The binder covered a surface of an ABM domain-containing protein from an unclassified Synechococcus where an exposed β-strand runs beside a helical patch. The starting design, an 80-residue minibinder, paired its first strand with that target strand and laid its sheet against the helices.

Target sequence: MQASSLNEQQILVIASMKIKFAEQERSDFYRVTNTLIQKTIMIENPIQYTCCENINDPTDFTWNETWPSKSALDKHFSSDHVQEWLRWVQPSLIEPIKAIFVETTKTTAL

Starting binder: RLFPDDGEYFLYPIPADDDDPDLTVFIFRSEATGSFSAIIYDRSTGDTVVVDEVPDSDSFFDRLDAAVERRRERRRARRQ

Predicted starting complex, target first:
């Protein structure tokens, strides 16, 4: 039985975070954020979950995520590992996180 | 339902209070509709509480304040 995969829309997320680092904090950000990424992939199995640094602005990071359903995205955002990471990164944010959420009927994995 | 509509959201992390270091609040604002919602995270219990998106922004902040205060009261009751 194909349980509801034909009736669920995938959610594309593009989120921009601008982060102010003290000198030694950048390497900590990479390490802690990679731990979040690996835990998310292992536990939640998103379709896509990456964080990219803008080569033109080293304070600017873009998250690219694709989730199989809105329920999966909601569960992800409410999870302990995401909320702990957000609590940890929050003091370093320069501005509010800007995110775009798009429901789609078809995506191509990259 | 954290993100009911497609579109752009601004996500506002609220700094942890010195009296409530384990509570984190994250407010969401929809760019398209202006609607608000929030998550309250209590790291001491692992609980999350969602304050649902509402059509009236004044009502939302009253609901958020009440929800935060309920968590603060529960935390004070657990402390010795």
């Amino acid at each position: 039985m194909q349980a509801s995969s034909l009736n669920e829309q995938q959610i594309l997320v593009i989120a921009s975070m601008k982060i102010k680092f003290a000198e030694q904090e950048r390497s900590d950000f990479y390490r802690v954020t990679n731990t979040l990424i690996q835990k998310t992939i292992m536990i939640e199995n998103p379709i896509q979950y990456t964080c990219c640094e803008n080569i033109n602005d080293p304070t600017d990071f873009t998250w690219n995520e694709t989730w199989p359903s809105k329920s999966a995205l909601d569960k992800h955002f409410s999870s302990d590992h995401v909320q702990e990471w957000l609590r940890w990164v929050q003091p370093s944010l320069i501005e509010p996180i800007k995110a775009i959420f798009v429901e789609t009927t078809k995506t191509t994995a990259l | 339902r954290l993100f009911p509509d497609d579109g752009e959201y601004f996500l506002y992390p609220i700094p942890a209070d010195d009296d409530d270091p384990d509570l984190t609040v994250f407010i969401f604002r929809s760019e398209a509709t202006g609607s608000f919602s929030a998550i309250i995270y209590d790291r001491s219990t692992g609980d999350t509480v969602v304050v649902d998106e509402v059509p009236d922004s004044d009502s939302f902040f009253d609901r958020l304040d009440a929800a935060v205060e309920r968590r603060r009261e529960r935390r004070r009751a657990r402390r010795q």

All structures and binding outcomes described here were computed, and none was measured. Each candidate was compared with the parent sequence, the best design up to that point.

## Candidate 1: R1S

R1S reduced predicted binding. The binder's N-terminal arginine had only grazed target D74, yet with serine the complex could not be placed reliably. Lost charge attraction may have mattered in this background, and the mutation was dropped.

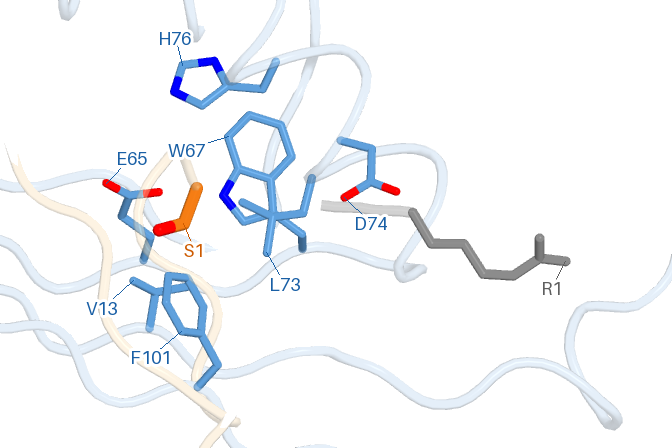
R1S overlaid on the parent's pose near target L73, D74 and H76, with the old side chain gray, the new one orange and target residues blue. Dashes in these pictures mark polar contacts in a single prediction; the text follows the consensus of the predictions, so the two can differ.

## Candidate 2: F3Y

F3Y was inferior by the score and was discarded. The binder's loop phenylalanine had rested against target F101, whereas the tyrosine variant had no dependable pose. A hydroxyl may be costly to bury in such a nonpolar contact.

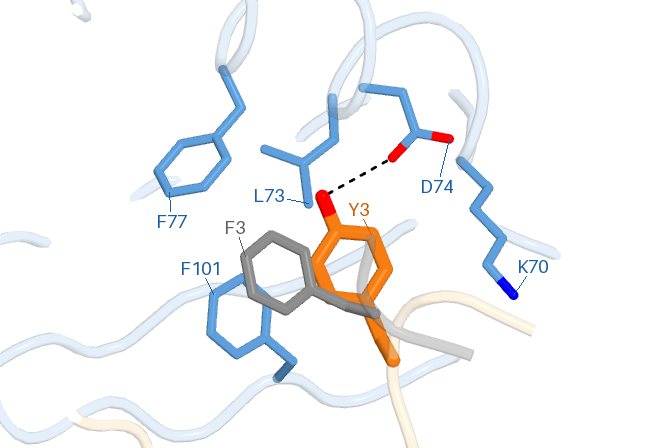
F3Y beside target L73, F77 and F101.

## Candidate 3: G7N

G7N gave a poorer predicted binder, so the parent sequence stood. This first-strand glycine had shared a backbone hydrogen bond with target F101. Asparagine left the binding mode uncertain, perhaps because the pairing needed glycine's small size or flexibility.

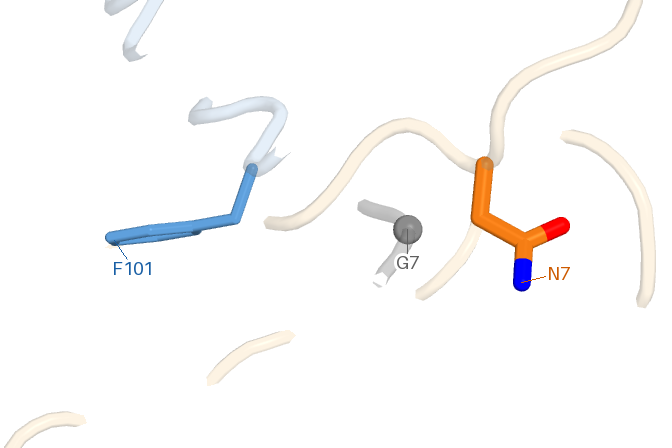
G7N next to target F101.

## Candidate 4: F10Y+A16D

F10Y+A16D was expected to hurt and was not kept. In the binder, strand residue F10 had leaned on target K98, while loop residue A16 had brushed target R87. No clear pose emerged, and neither mutation could be blamed individually.

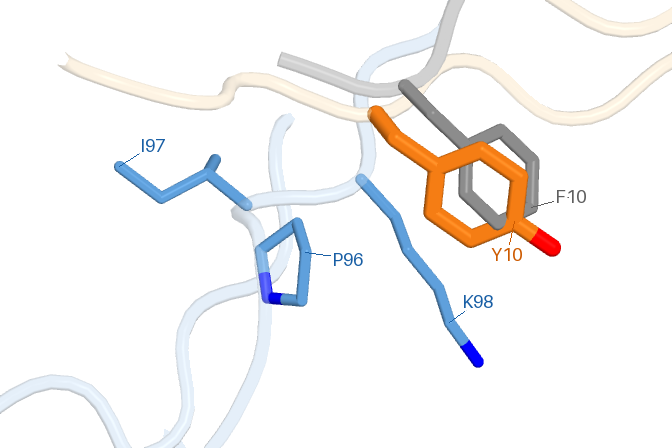
F10Y with target P96, I97 and K98.

## Candidate 5: S30H

S30H improved predicted binding and entered the parent sequence. Neither serine nor histidine at this second-strand position touched the target consistently. Binder I39 gained a contact with target S78, so the benefit may have been indirect.

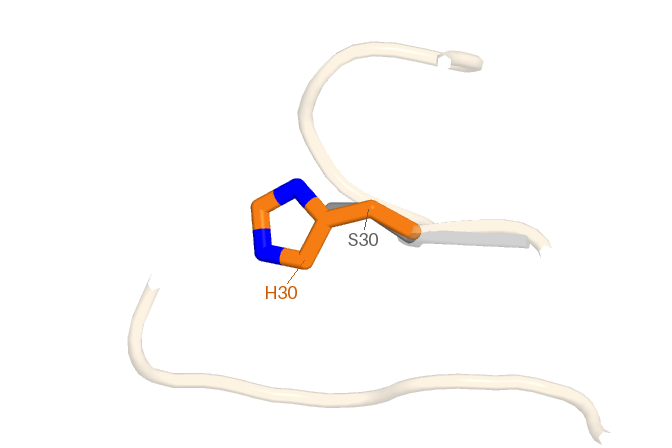
S30H, with no target residue near enough to draw.

## Candidate 6: A16N+G46A

A16N+G46A was far inferior by the score and was rejected. The binder's loop A16 and fourth-strand G46 had only skimmed target R87 and D80, respectively. Such light contacts did not explain why the variant lacked a reliable pose.

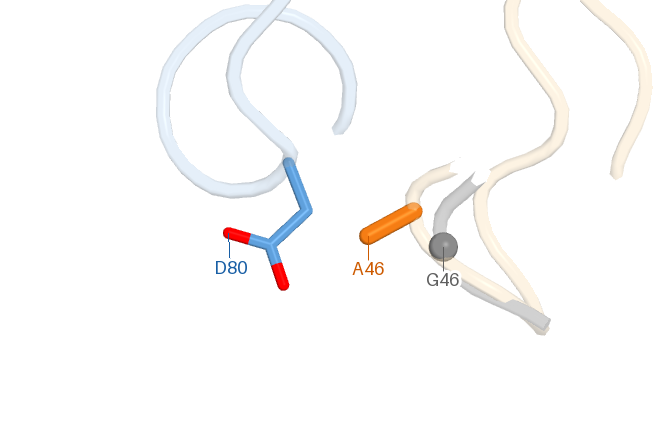
G46A overlaid on the parent's pose near target D80.

## Candidate 7: R1S+F10D

With R1S+F10D, the modelled interface improved, and both mutations were carried forward. Binder S1 hydrogen-bonded to target D74, which arginine had hardly reached. On the first strand, D10 replaced phenylalanine's packing against target K98 with a salt bridge. Since R1S alone had fared poorly, the new charge pair was a plausible contributor, but F10D was never tested separately.

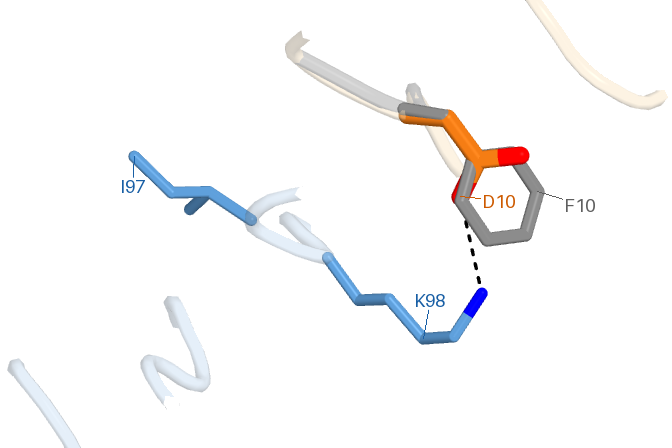
F10D beside target I97 and K98.

## Candidate 8: Y9D+I39D

Predicted binding was greatly reduced by Y9D+I39D, and the pair was discarded. Binder Y9 had paired with the backbone of target A99 and lain against F101, while third-strand I39 had covered target F77 and S78. No trustworthy pose remained, possibly because burying carboxylates against aromatic rings strips away their water without offering a partner.

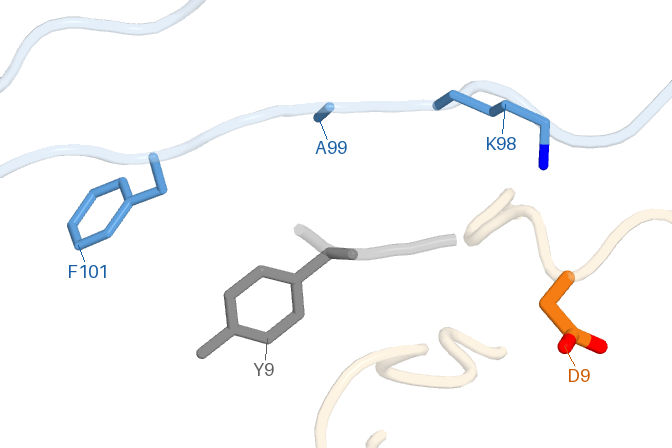
Y9D overlaid on the parent's pose near target K98, A99 and F101.

## Candidate 9: L2N+I39Q

The modelled interface deteriorated with L2N+I39Q, leaving the parent sequence in place. Binder loop residue N2 kept leucine's contacts with target D74 but lost target F77, which the binder's Q39 now scarcely reached. The two amides probably covered that ring less well than the hydrophobic originals, even though binder F3 gained contact with it.

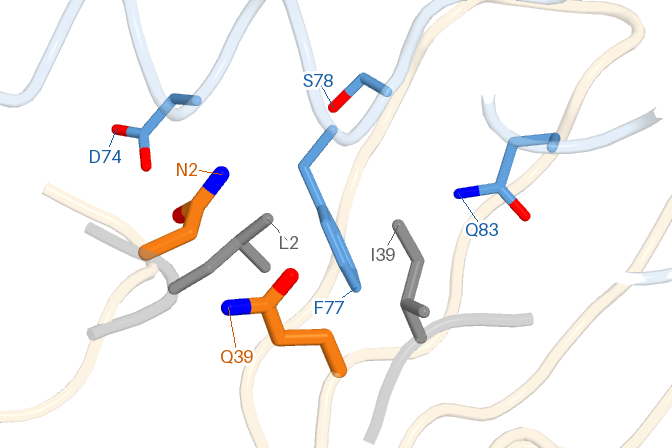
L2N+I39Q with target D74, F77, S78 and Q83.

## Candidate 10: P13F

P13F produced a better predicted binder and was adopted. The first-strand proline had touched target Q90 and L93, whereas phenylalanine lay along the target helix at L86, R87 and Q90. The larger ring probably filled this surface better, and binder L11 and F28 also picked up contacts on the target strand.

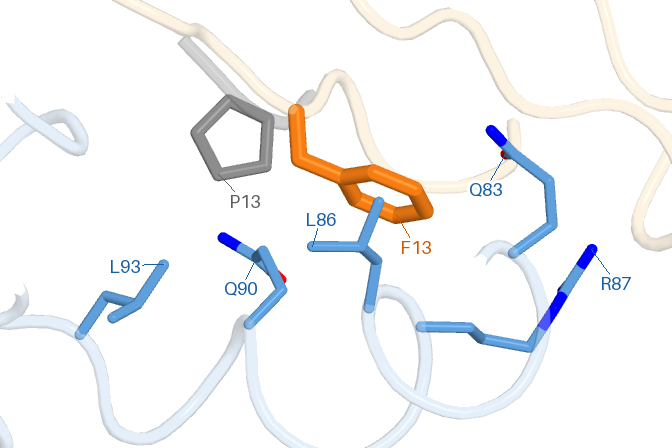
P13F among target L86, R87, Q90 and L93.

## Candidate 11: Y9F

Y9F was expected to hurt substantially and was not retained. Phenylalanine preserved both the backbone bond to target A99 and the packing against F101, so the local contacts did not explain the result. Elsewhere, binder L2 and I39 lost touch with target F77, hinting at a wider shift.

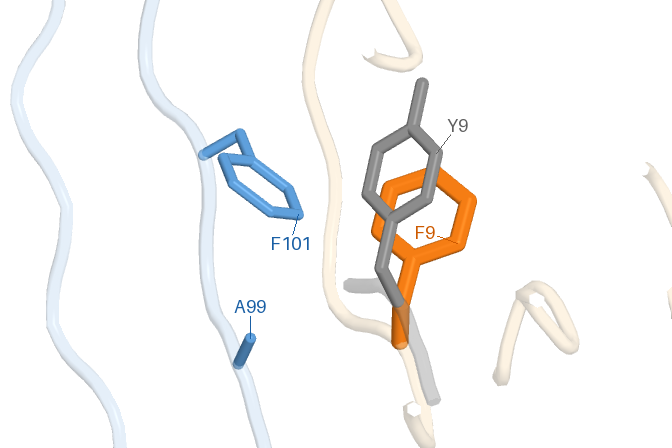
Y9F beside target A99 and F101.

## Candidate 12: F13Y

F13Y made a much poorer predicted binder, so phenylalanine stayed. Tyrosine still met target L86, R87 and Q90 and added a hydrogen bond to Q83. That bond may not have repaid the cost of taking the hydroxyl out of water, and binder R43 also lost its packing against target R87.

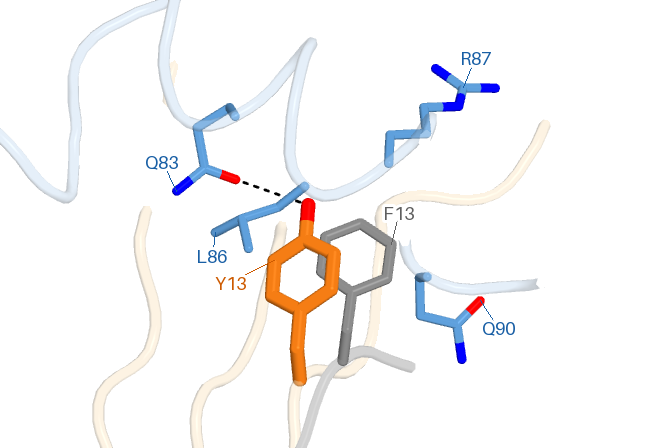
F13Y with target Q83, L86, R87 and Q90.

## Candidate 13: P15K

P15K sharply reduced predicted binding and was dropped. The first-strand proline had made only glancing contact with target Q90, and the lysine variant could not be positioned with confidence. Proline's rigidity may have mattered more than its contact.

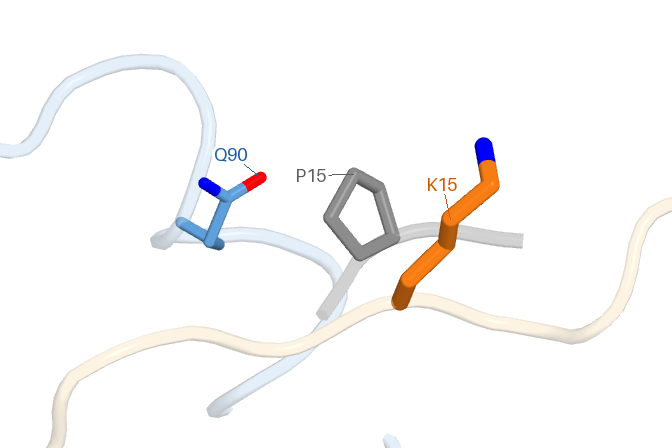
P15K near target Q90.

## Candidate 14: R43F

By the score, R43F was markedly inferior, and arginine was kept. This binder loop residue had formed a salt bridge with target E84, despite lying near the like-charged R87. Phenylalanine lay against target Q83, E84 and R87, but packing apparently could not replace the charge pair on this polar patch.

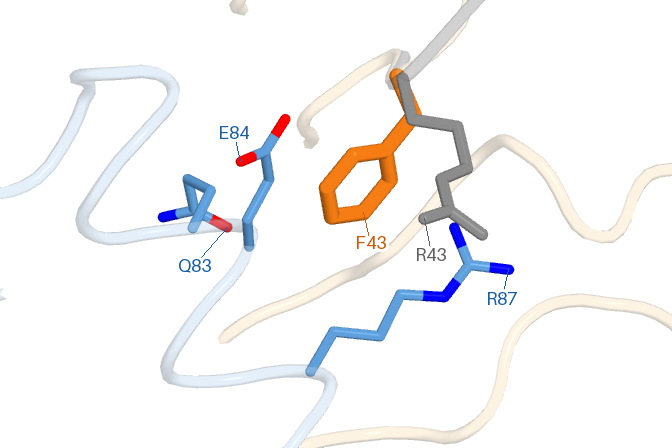
R43F facing target Q83, E84 and R87.

## Candidate 15: F26V

F26V left predicted binding essentially unchanged and was not adopted. On the second strand, valine kept phenylalanine's contact with target F77 but no longer reached L86. Gains elsewhere, including binder L11 against target F77, may have offset the loss.

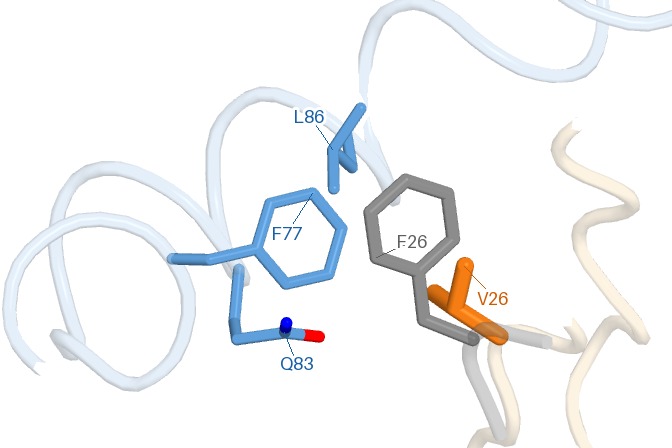
F26V with target F77, Q83 and L86.

## Candidate 16: Y12K

With Y12K, the modelled interface deteriorated severely, and the parent sequence stood. The first-strand tyrosine had rested on target P96, while lysine yielded no convincing pose. Aromatic rings stack well on proline, which a flexible, charged chain probably could not mimic.

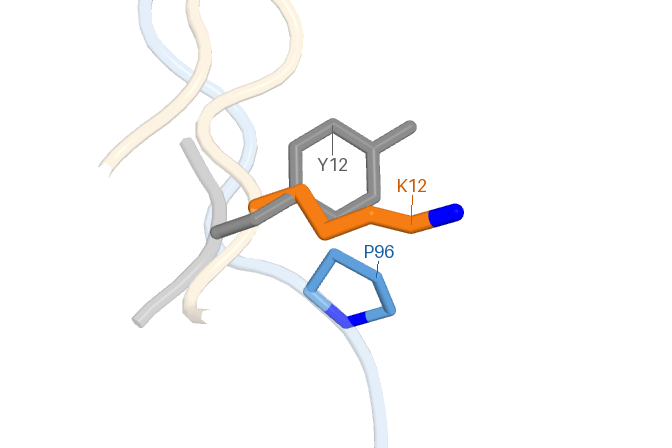
Y12K beside target P96.

## Candidate 17: L2Y

L2Y was about level by the score, so leucine remained. Tyrosine traded this loop position's packing against target D74 and F77 for a backbone hydrogen bond to D74. Other contacts came and went, apparently in rough balance.

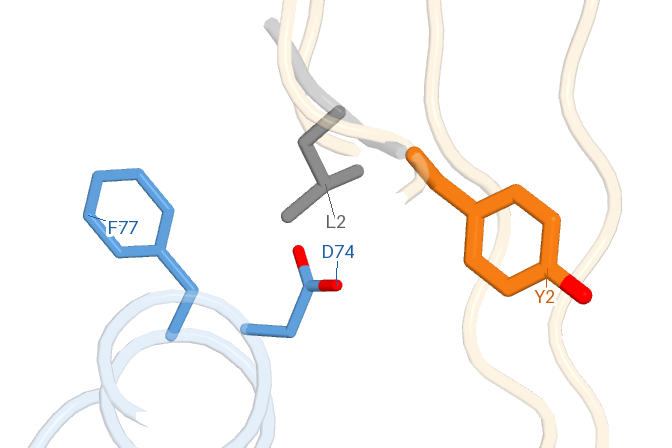
L2Y near target D74 and F77.

## Candidate 18: I14G

I14G was superior by the score and was kept. The first-strand isoleucine had made no lasting target contact, and glycine only brushed target Q90. The binder's N-terminal loop exchanged several contacts, with S1 meeting target K70 and P4 meeting target F101. Added backbone freedom may have let the binder settle differently.

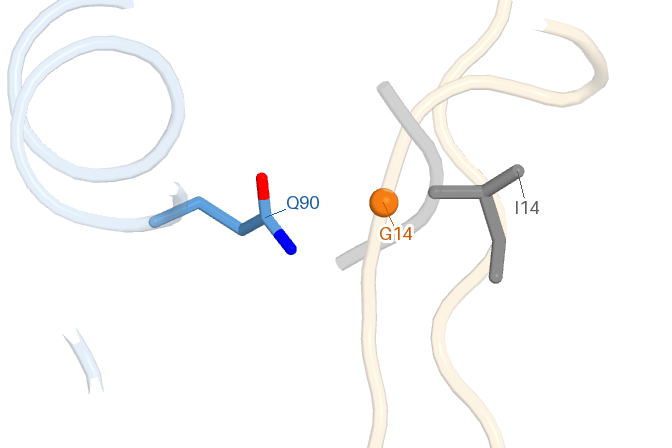
I14G near target Q90.

## The resulting design

The best design carried R1S+F10D+P13F+I14G+S30H. It was a far better predicted binder than the start, with a confidently modelled interface.

Final binder: SLFPDDGEYDLYFGPADDDDPDLTVFIFRHEATGSFSAIIYDRSTGDTVVVDEVPDSDSFFDRLDAAVERRRERRRARRQ

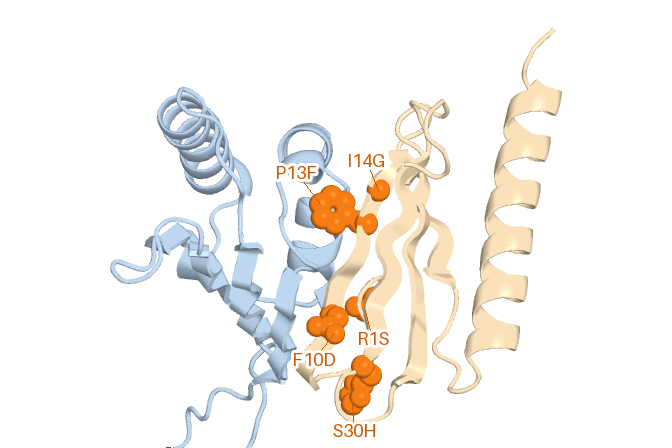
The final complex, with the target pale blue, the binder pale orange and side chains that differ from the start as orange spheres.

The predictions favored a binder whose G7, Y9 and L11 paired with the backbone of target F101, A99 and I97. Along that binder strand, they preferred glycine at 7, tyrosine at 9 and an aromatic ring at 12 against target P96. An acid at 10 opposite target K98 did well alongside serine at 1. Phenylalanine at 13 suited the target helix around L86 and Q90, while glycine at 14 and histidine at 30 were expected to help with little or no direct contact.

They also favored hydrophobic cover for target F77, finally supplied by binder F3, F26 and I39, with room for variation at binder positions 2 and 26. The changes they advised against were extra hydroxyls at 3 or 13, polar pairs at 2 and 39 or 9 and 39, lysine at 12 or 15, and phenylalanine in place of the binder's R43 beside the polar face of the target helix.